# A nanobody against a GreA/GreB C-terminal domain

An isoleucine flanked by two aspartates marks this binding site, a patch of short helices, strands and loops. The target is a transcription elongation factor GreA/GreB C-terminal domain-containing protein from Gammaproteobacteria, and the binder is a nanobody. Every structure and verdict here comes from computation, and none from measurement.

Target sequence: MYRKKQLREIDRRIRYLVKRLEVVKAVDKKPADQSRIFFGAWVELEDLDAGGIEVYRLVGADEIDIDRGWISVDSPMAKALLKKQEGDEVIVSRPKGETCFEVSRVSYDPF

Starting nanobody: QVQLVETGGGLVQAGGSLRLSCVASGGTSSIQTMGWFRQAPGKERDFVAGILLVDGSTYYQDSVKGRFTISRDNAKNTVYLQMNSLKPEDTAVYYCKAKLKYENRYSPLPTVWGRGTLVTVSS

Co-folded model of the target and the binder:
Amino acid sequence: MYRKKQLREIDRRIRYLVKRLEVVKAVDKKPADQSRIFFGAWVELEDLDAGGIEVYRLVGADEIDIDRGWISVDSPMAKALLKKQEGDEVIVSRPKGETCFEVSRVSYDPF
Amino acid sequence: QVQLVETGGGLVQAGGSLRLSCVASGGTSSIQTMGWFRQAPGKERDFVAGILLVDGSTYYQDSVKGRFTISRDNAKNTVYLQMNSLKPEDTAVYYCKAKLKYENRYSPLPTVWGRGTLVTVSS
């Protein structure tokens, strides 16, 4: 549960990003193959190792909001997700090990 | 239950450095992201830096880029904020925050806050 101050912080960020997006948002089209993960996708993942569900949205640099799970399409996590679809396994490798996820949902509408 | 404890705050001269620590305990495998927020007197709590635990990617508020570094020691379940070239404007209570994984897609967004640690930067 977020406090009113945290919602105002998010709102300030949204206003900033909307201003930037008015310049660039000509590419806010959904992809032809909405079953696969591309730019703009909302993605739900099940952590097959530790359990639990992680939700992300793949966005451009001006829209990043880690608190909301909005991550850069250029991040290692997003690169591991690109072109995957529901049912696919995704392995994210770090120096200390791997995390295996299953893609449980892909959407181009907000969750 | 995930709990977060911040340490490392204090009084420092402008231009100096401080390192904040946030130790996570209880259920730490459920943490998706960790980050730092700060609240200056009379102001709202603002994002400072965050780290996505799965891939280690880091994110910073523009005003602290190049001066602050967030990092994590997975073995100790600890997130650090190295604060260099401190300015009086950095004076605030600094809070650690964790965003947890969901149990299912219909669960509320699970977040946990630390109690905060005061950083005072004098001229």

Residues are numbered sequentially along each chain, without an antibody numbering scheme. Each step makes several swaps in the parent sequence, the best design so far, and is compared with it. Swaps are always in the binder; the target's residues are identified as such.

## Step 1: S29T/V54T/K99S/Y102F

How do these four swaps affect the starting design?

Prediction: The modelled interaction gets weaker. In CDR2, V54 rests against target M77, V92, T99 and F101. Threonine hydrogen-bonds to target E54 but loses V92, T99 and a backbone bond to target R94, so a polar group may suit this largely hydrophobic patch poorly. The other swapped positions change little.

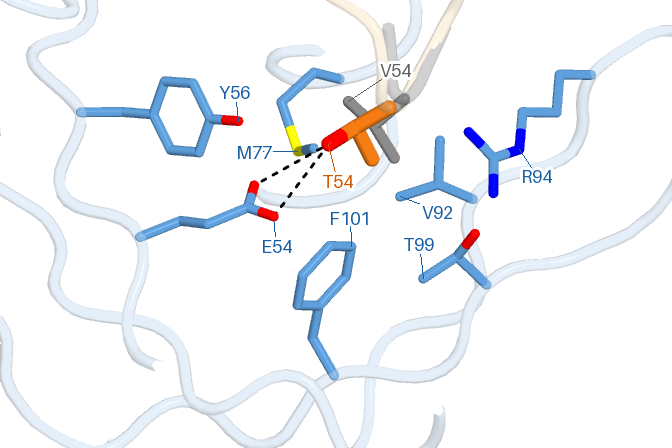
V54T beside target M77, V92 and F101, with the old side chain gray, the new one orange and target residues blue. The close-ups each come from a single predicted structure, whose polar contacts are dashed; the text follows the consensus of the predictions, so the two can differ.

## Step 2: G50S/L52F/Y59W

What happens when three CDR2 residues grow?

Prediction: Binding is predicted to weaken greatly, and no reliable pose emerges. In the parent, L52 lies against target Y56 and M77, and Y59 against target I64 and I66. Crowding is plausible, but there is no dependable structure to confirm it.

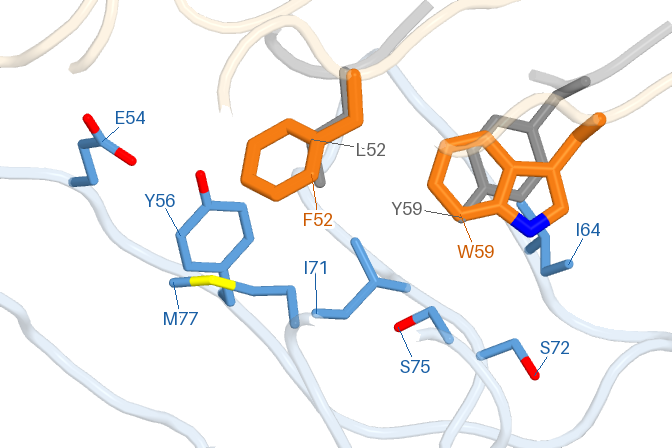
Y59W and L52F near target Y56, I64 and M77.

## Step 3: K99H/Y102F/E103D

How do these CDR3 swaps fare?

Prediction: The design ranks worse. F102 preserves tyrosine's backbone hydrogen bond to target I53 and its contact with target V55. Positions 99 and 103 make only marginal contacts to begin with, so the interface offers no clear explanation.

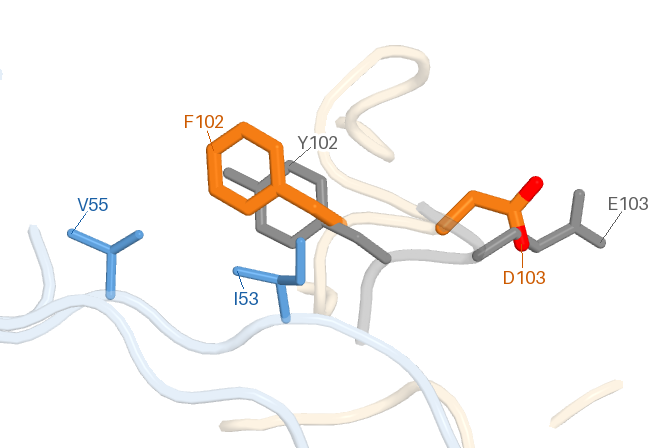
Y102F and E103D beside target I53 and V55.

## Step 4: T33V/L52Y/Y59I/L109T

What follows from swaps in all three CDRs?

Prediction: Predicted binding is sharply reduced. Y52 reaches target I66, I71 and the W70 backbone but leaves M77. I59 loses target I66, which V33 still touches, and binder L53 loses its backbone bond to target R94. The larger ring may displace CDR2, though no swap is isolated.

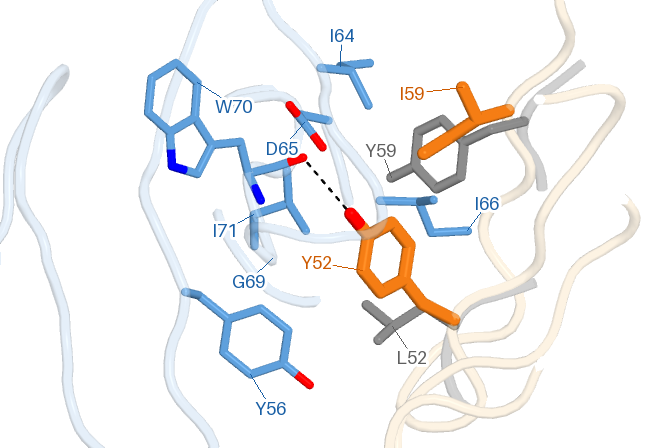
L52Y and Y59I near target Y56, I66, W70 and I71.

## Step 5: G50A/I51L/L52P/L109I

How does the design respond to these nonpolar swaps?

Prediction: It ranks far worse. A50 and P52 both meet target I66, but position 52 gives up target Y56 and M77. Binder T33 loses I66, and binder V54 loses its backbone bond to target R94. Proline restricts the backbone and may distort the loop.

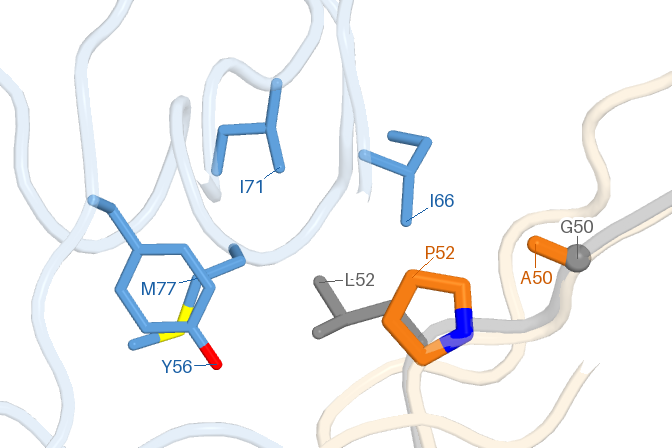
L52P and G50A near target Y56, I66 and M77.

## Step 6: L52A/K97L/K101Q

What comes of trimming a leucine and neutralizing two lysines?

Prediction: The modelled interaction gets much weaker. A52 has no lasting contact, and L97 cannot form lysine's salt bridge with target D67. Q101 still hydrogen-bonds to target D47 and E54, but without a charge. Lost packing and lost attraction to this acidic surface probably both matter.

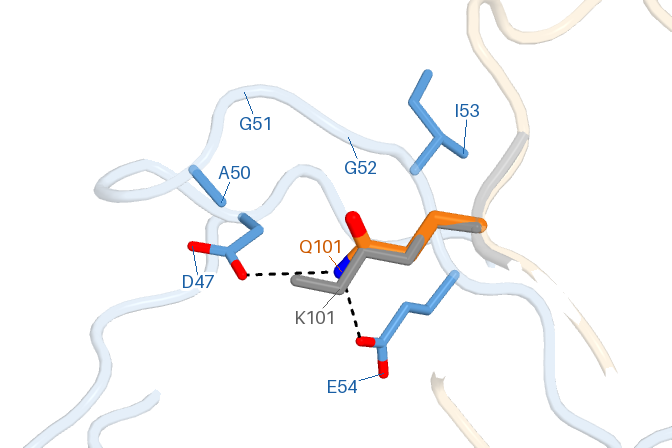
K101Q beside target D47, G52 and E54.

## Step 7: Q32F/Y102N/R105L

What is the effect of one CDR1 swap and two in CDR3?

Prediction: Predicted binding falls steeply, and the pose shifts. F32 trades glutamine's hydrogen bond to target Y56 for added contact with target G69. N102 keeps the backbone bond to target I53 but loses the packing there, while L105 forfeits a salt bridge with target E44. The CDR3 losses may loosen that edge of the interface.

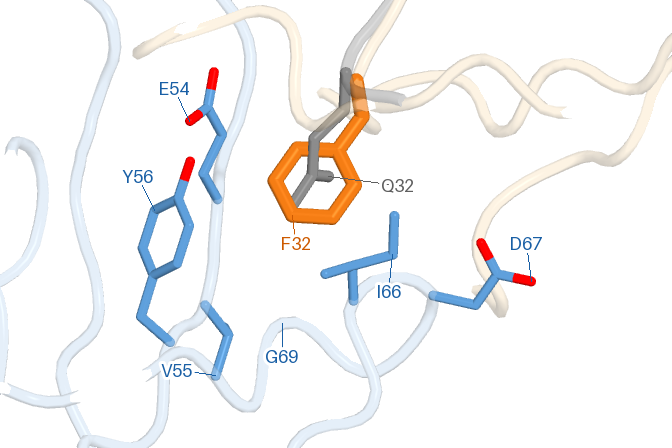
Q32F near target E54, Y56 and G69, with the old binder superimposed on the new pose.

## Step 8: L52M/L53Y/S57R/Y102Q

Where do these swaps in CDR2 and CDR3 leave the design?

Prediction: It ranks far worse, with no trustworthy placement on the target. The swaps affect residues that meet target Y56, M77, R94 and I53 in the parent, but the cause cannot be traced.

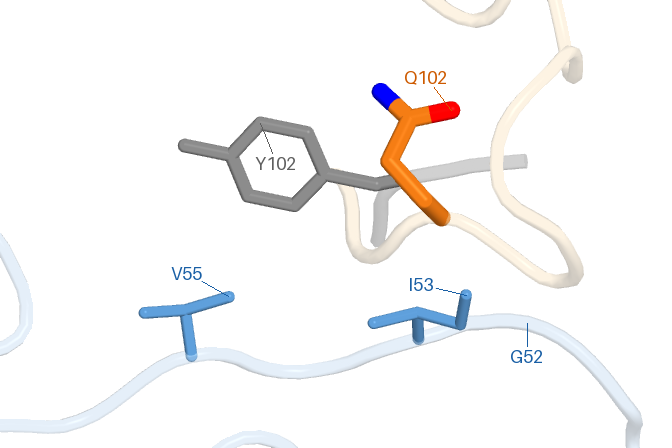
Y102Q near target I53 and V55, with the variant superimposed on the parent's pose.

## Step 9: Q32F/Y59H/K99R

How does Q32F fare with different partners?

Prediction: The modelled interaction gets stronger, and this becomes the parent sequence. Where K99 only grazed the target, R99 forms a salt bridge with target D67 and hydrogen-bonds to its backbone. Arginine's reach and multiple hydrogen-bond donors may explain the gain. F32 lies against target E54, Y56 and G69. H59 keeps target I64 but loses I66, which binder L52 now contacts.

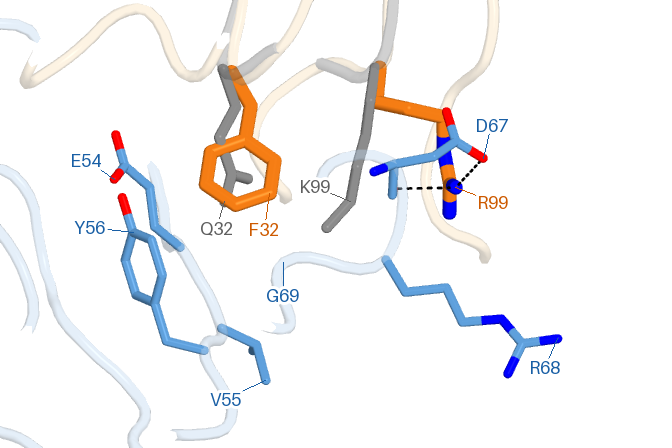
Q32F and K99R near target Y56, D67 and G69, with the old binder superimposed on the new pose.

## Step 10: L53A/H59E/Y102R

What does a shorter side chain plus two new charges do?

Prediction: Predicted binding is improved, and all three swaps carry forward. E59 regains contact with target I66 and hydrogen-bonds to its backbone, perhaps offsetting the nearby negative charge of target D65. R102 keeps the backbone bond to target I53, and its charge may suit the acidic site. A53 only brushes target R94, so leucine's backbone bond there appears dispensable.

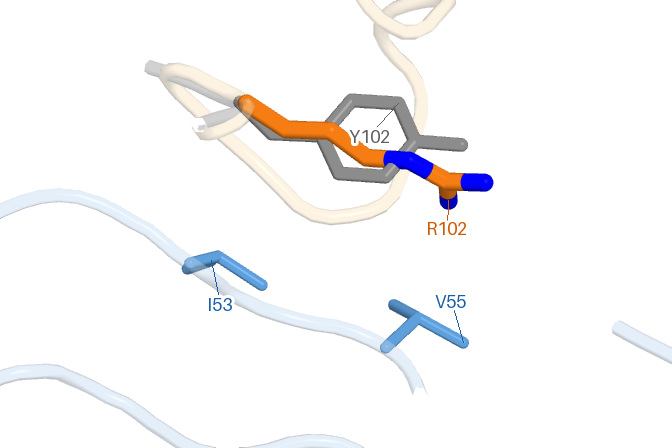
Y102R beside target I53 and V55.

## Step 11: M34V/N104F/P110E/T111D

What about swaps with little direct target contact?

Prediction: The design ranks better and becomes the parent sequence. F104, like the asparagine before it, only skims target I53, and the other three make no lasting contact. Binder T33 gains a hydrogen bond to target D67, while binder V54 loses target V92. An indirect effect on loop shape is possible, but the contacts do not settle it.

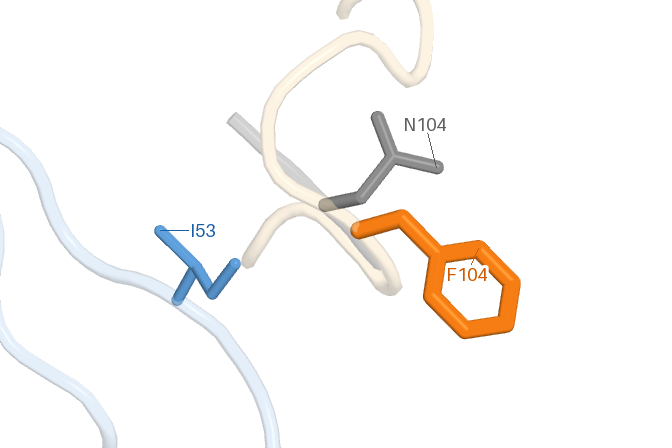
N104F near target I53.

## Step 12: I51L/L52F/S57N

How does the current parent respond to these CDR2 swaps?

Prediction: The trio is predicted to weaken binding. F52 keeps target Y56 and I66 and adds G69 and I71, yet binder T33 loses its bond to target D67. L51 and N57 stay peripheral. A broader footprint may come at the expense of a neighboring interaction.

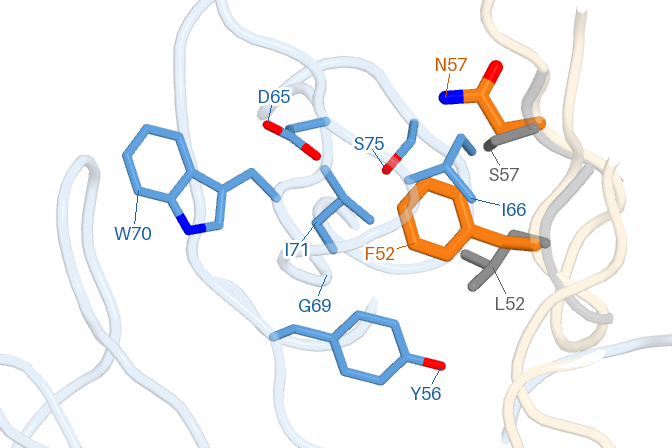
L52F and S57N near target Y56, I66, G69 and I71.

## Step 13: S29A/V54G/S57T

What results from these swaps among small residues?

Prediction: Predicted binding is greatly reduced. V54 sits against target M77, R94 and F101, whereas glycine has no side chain to fill that space. T57 gains contact with target I66, and A29 makes none that lasts. The vacated hydrophobic patch is the likeliest cause.

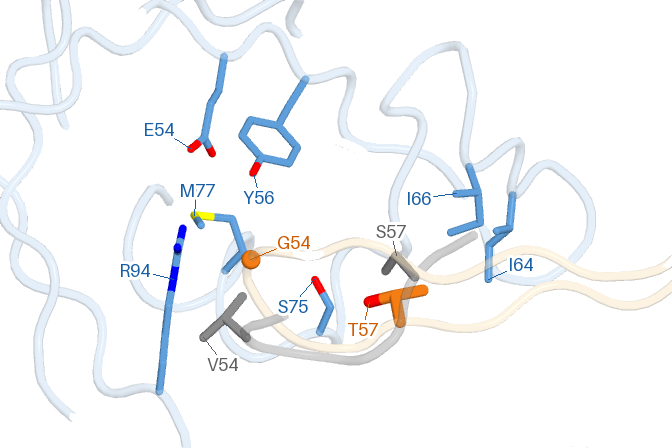
V54G and S57T near target I66, M77 and R94.

## Step 14: F32M/G50E/D55Y

How do these changes in size and charge play out?

Prediction: The design ranks far worse and finds no convincing pose. In the parent, D55 touches target P76 and hydrogen-bonds to the target M77 backbone, and F32 covers target Y56. Disturbing either could hurt, as could adding a charge near target I66.

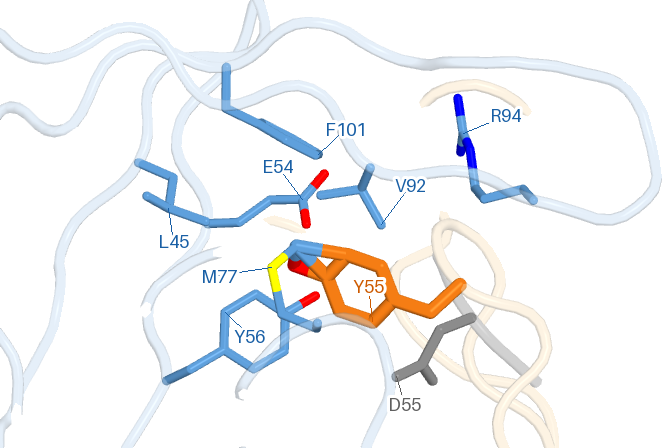
D55Y near target M77, V92, R94 and F101.

## Step 15: S29I/V54W/E59A

What happens with three more hydrophobic side chains?

Prediction: The modelled interaction gets far weaker, leaving the pose uncertain. Tryptophan may be too large for valine's place beside target M77, and alanine lacks the side chain with which E59 reaches target I64 and I66. Neither idea can be checked here.

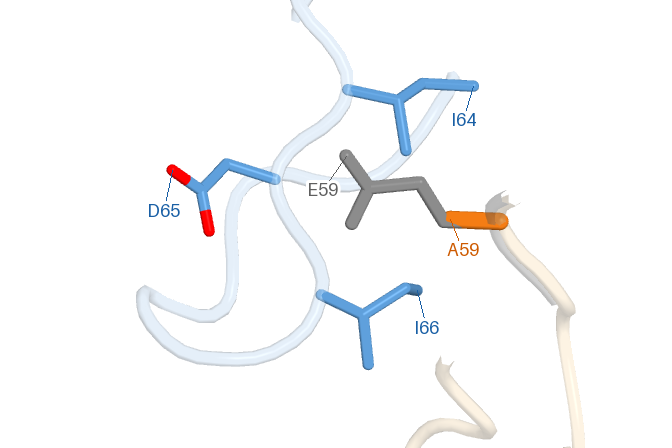
E59A near target I64, D65 and I66, with the variant superimposed on the parent's pose.

## Step 16: T33S/E59Y/R99Q/F104T

How does restoring Y59 work alongside three other swaps?

Prediction: Predicted binding drops substantially. Y59 retains target I64 but loses the packing and backbone bond at I66, and S33 also lets go of I66. Q99 still touches target D67, without arginine's charge or bond to its backbone. T104 remains marginal. Together the swaps seem to loosen the hold on this helix.

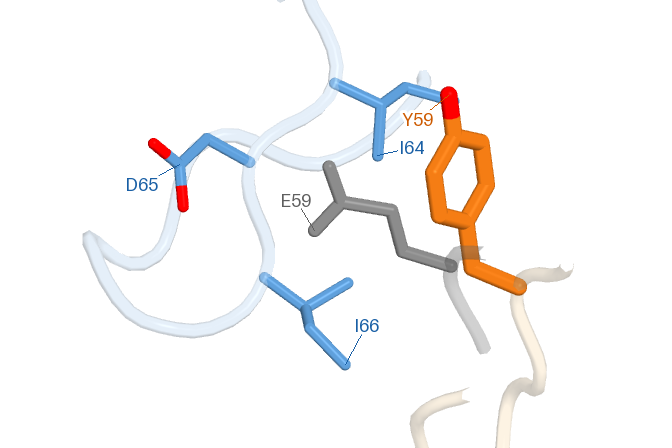
E59Y beside target I64, D65 and I66.

## Step 17: S29G/L52I/R102A/R105S

What follows when two arginines shrink and a leucine becomes isoleucine?

Prediction: The design ranks far worse. S105 replaces the salt bridge to target E44 with a hydrogen bond, while A102 keeps the backbone bond to target I53. I52 retains leucine's partners, but binder D55 loses its packing against target P76 and M77. Less positive charge and a shifted CDR2 may both contribute.

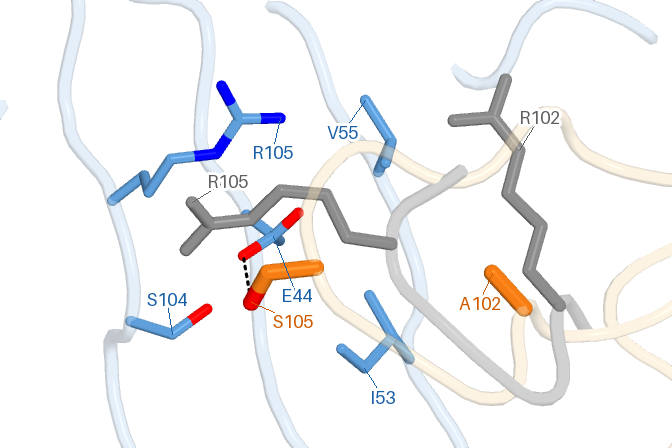
R105S and R102A near target E44, I53 and V55.

## The resulting design

The best design comes from step 11. It carries Q32F/M34V/L53A/Y59E/K99R/Y102R/N104F/P110E/T111D, ranks far better than the start and has a confidently predicted interface.

Final nanobody: QVQLVETGGGLVQAGGSLRLSCVASGGTSSIFTVGWFRQAPGKERDFVAGILAVDGSTEYQDSVKGRFTISRDNAKNTVYLQMNSLKPEDTAVYYCKARLKREFRYSPLEDVWGRGTLVTVSS

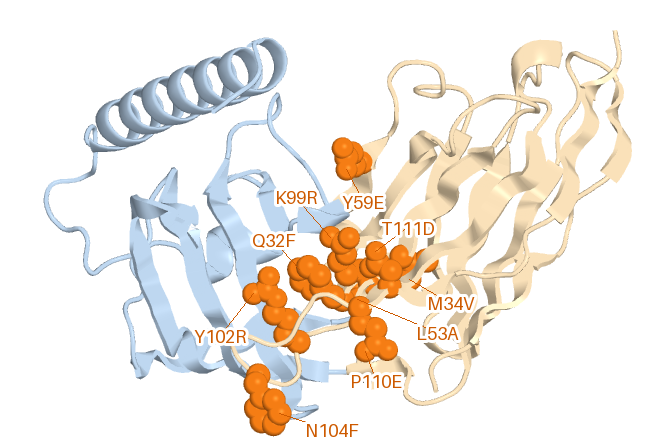
The whole final complex, with the target pale blue, the binder pale orange and side chains that differ from the start as orange spheres.

## What this target wants

The predictions favor positive CDR3 side chains facing the target's acids: K97 and R99 at target D67, K101 at target D47 and E54, and R105 at target E44. Binder position 102 pairs its backbone with target I53 through varied side chains, with arginine in the best design.

They also favor medium-sized hydrophobic residues in CDR2, with L52 against target Y56 and I66, and V54 against target M77 and F101. Around these, binder F32 covers target Y56, T33 meets target I66 and D67, and D55 and E59 hydrogen-bond to the target backbone at M77 and I66.

The predictions argue against neutralizing the CDR3 lysines and arginines or replacing L52 or V54, whether with larger, smaller or similar residues. Because swaps always come in groups, these preferences are inferences from recurring patterns, and whether any design really binds is unknown.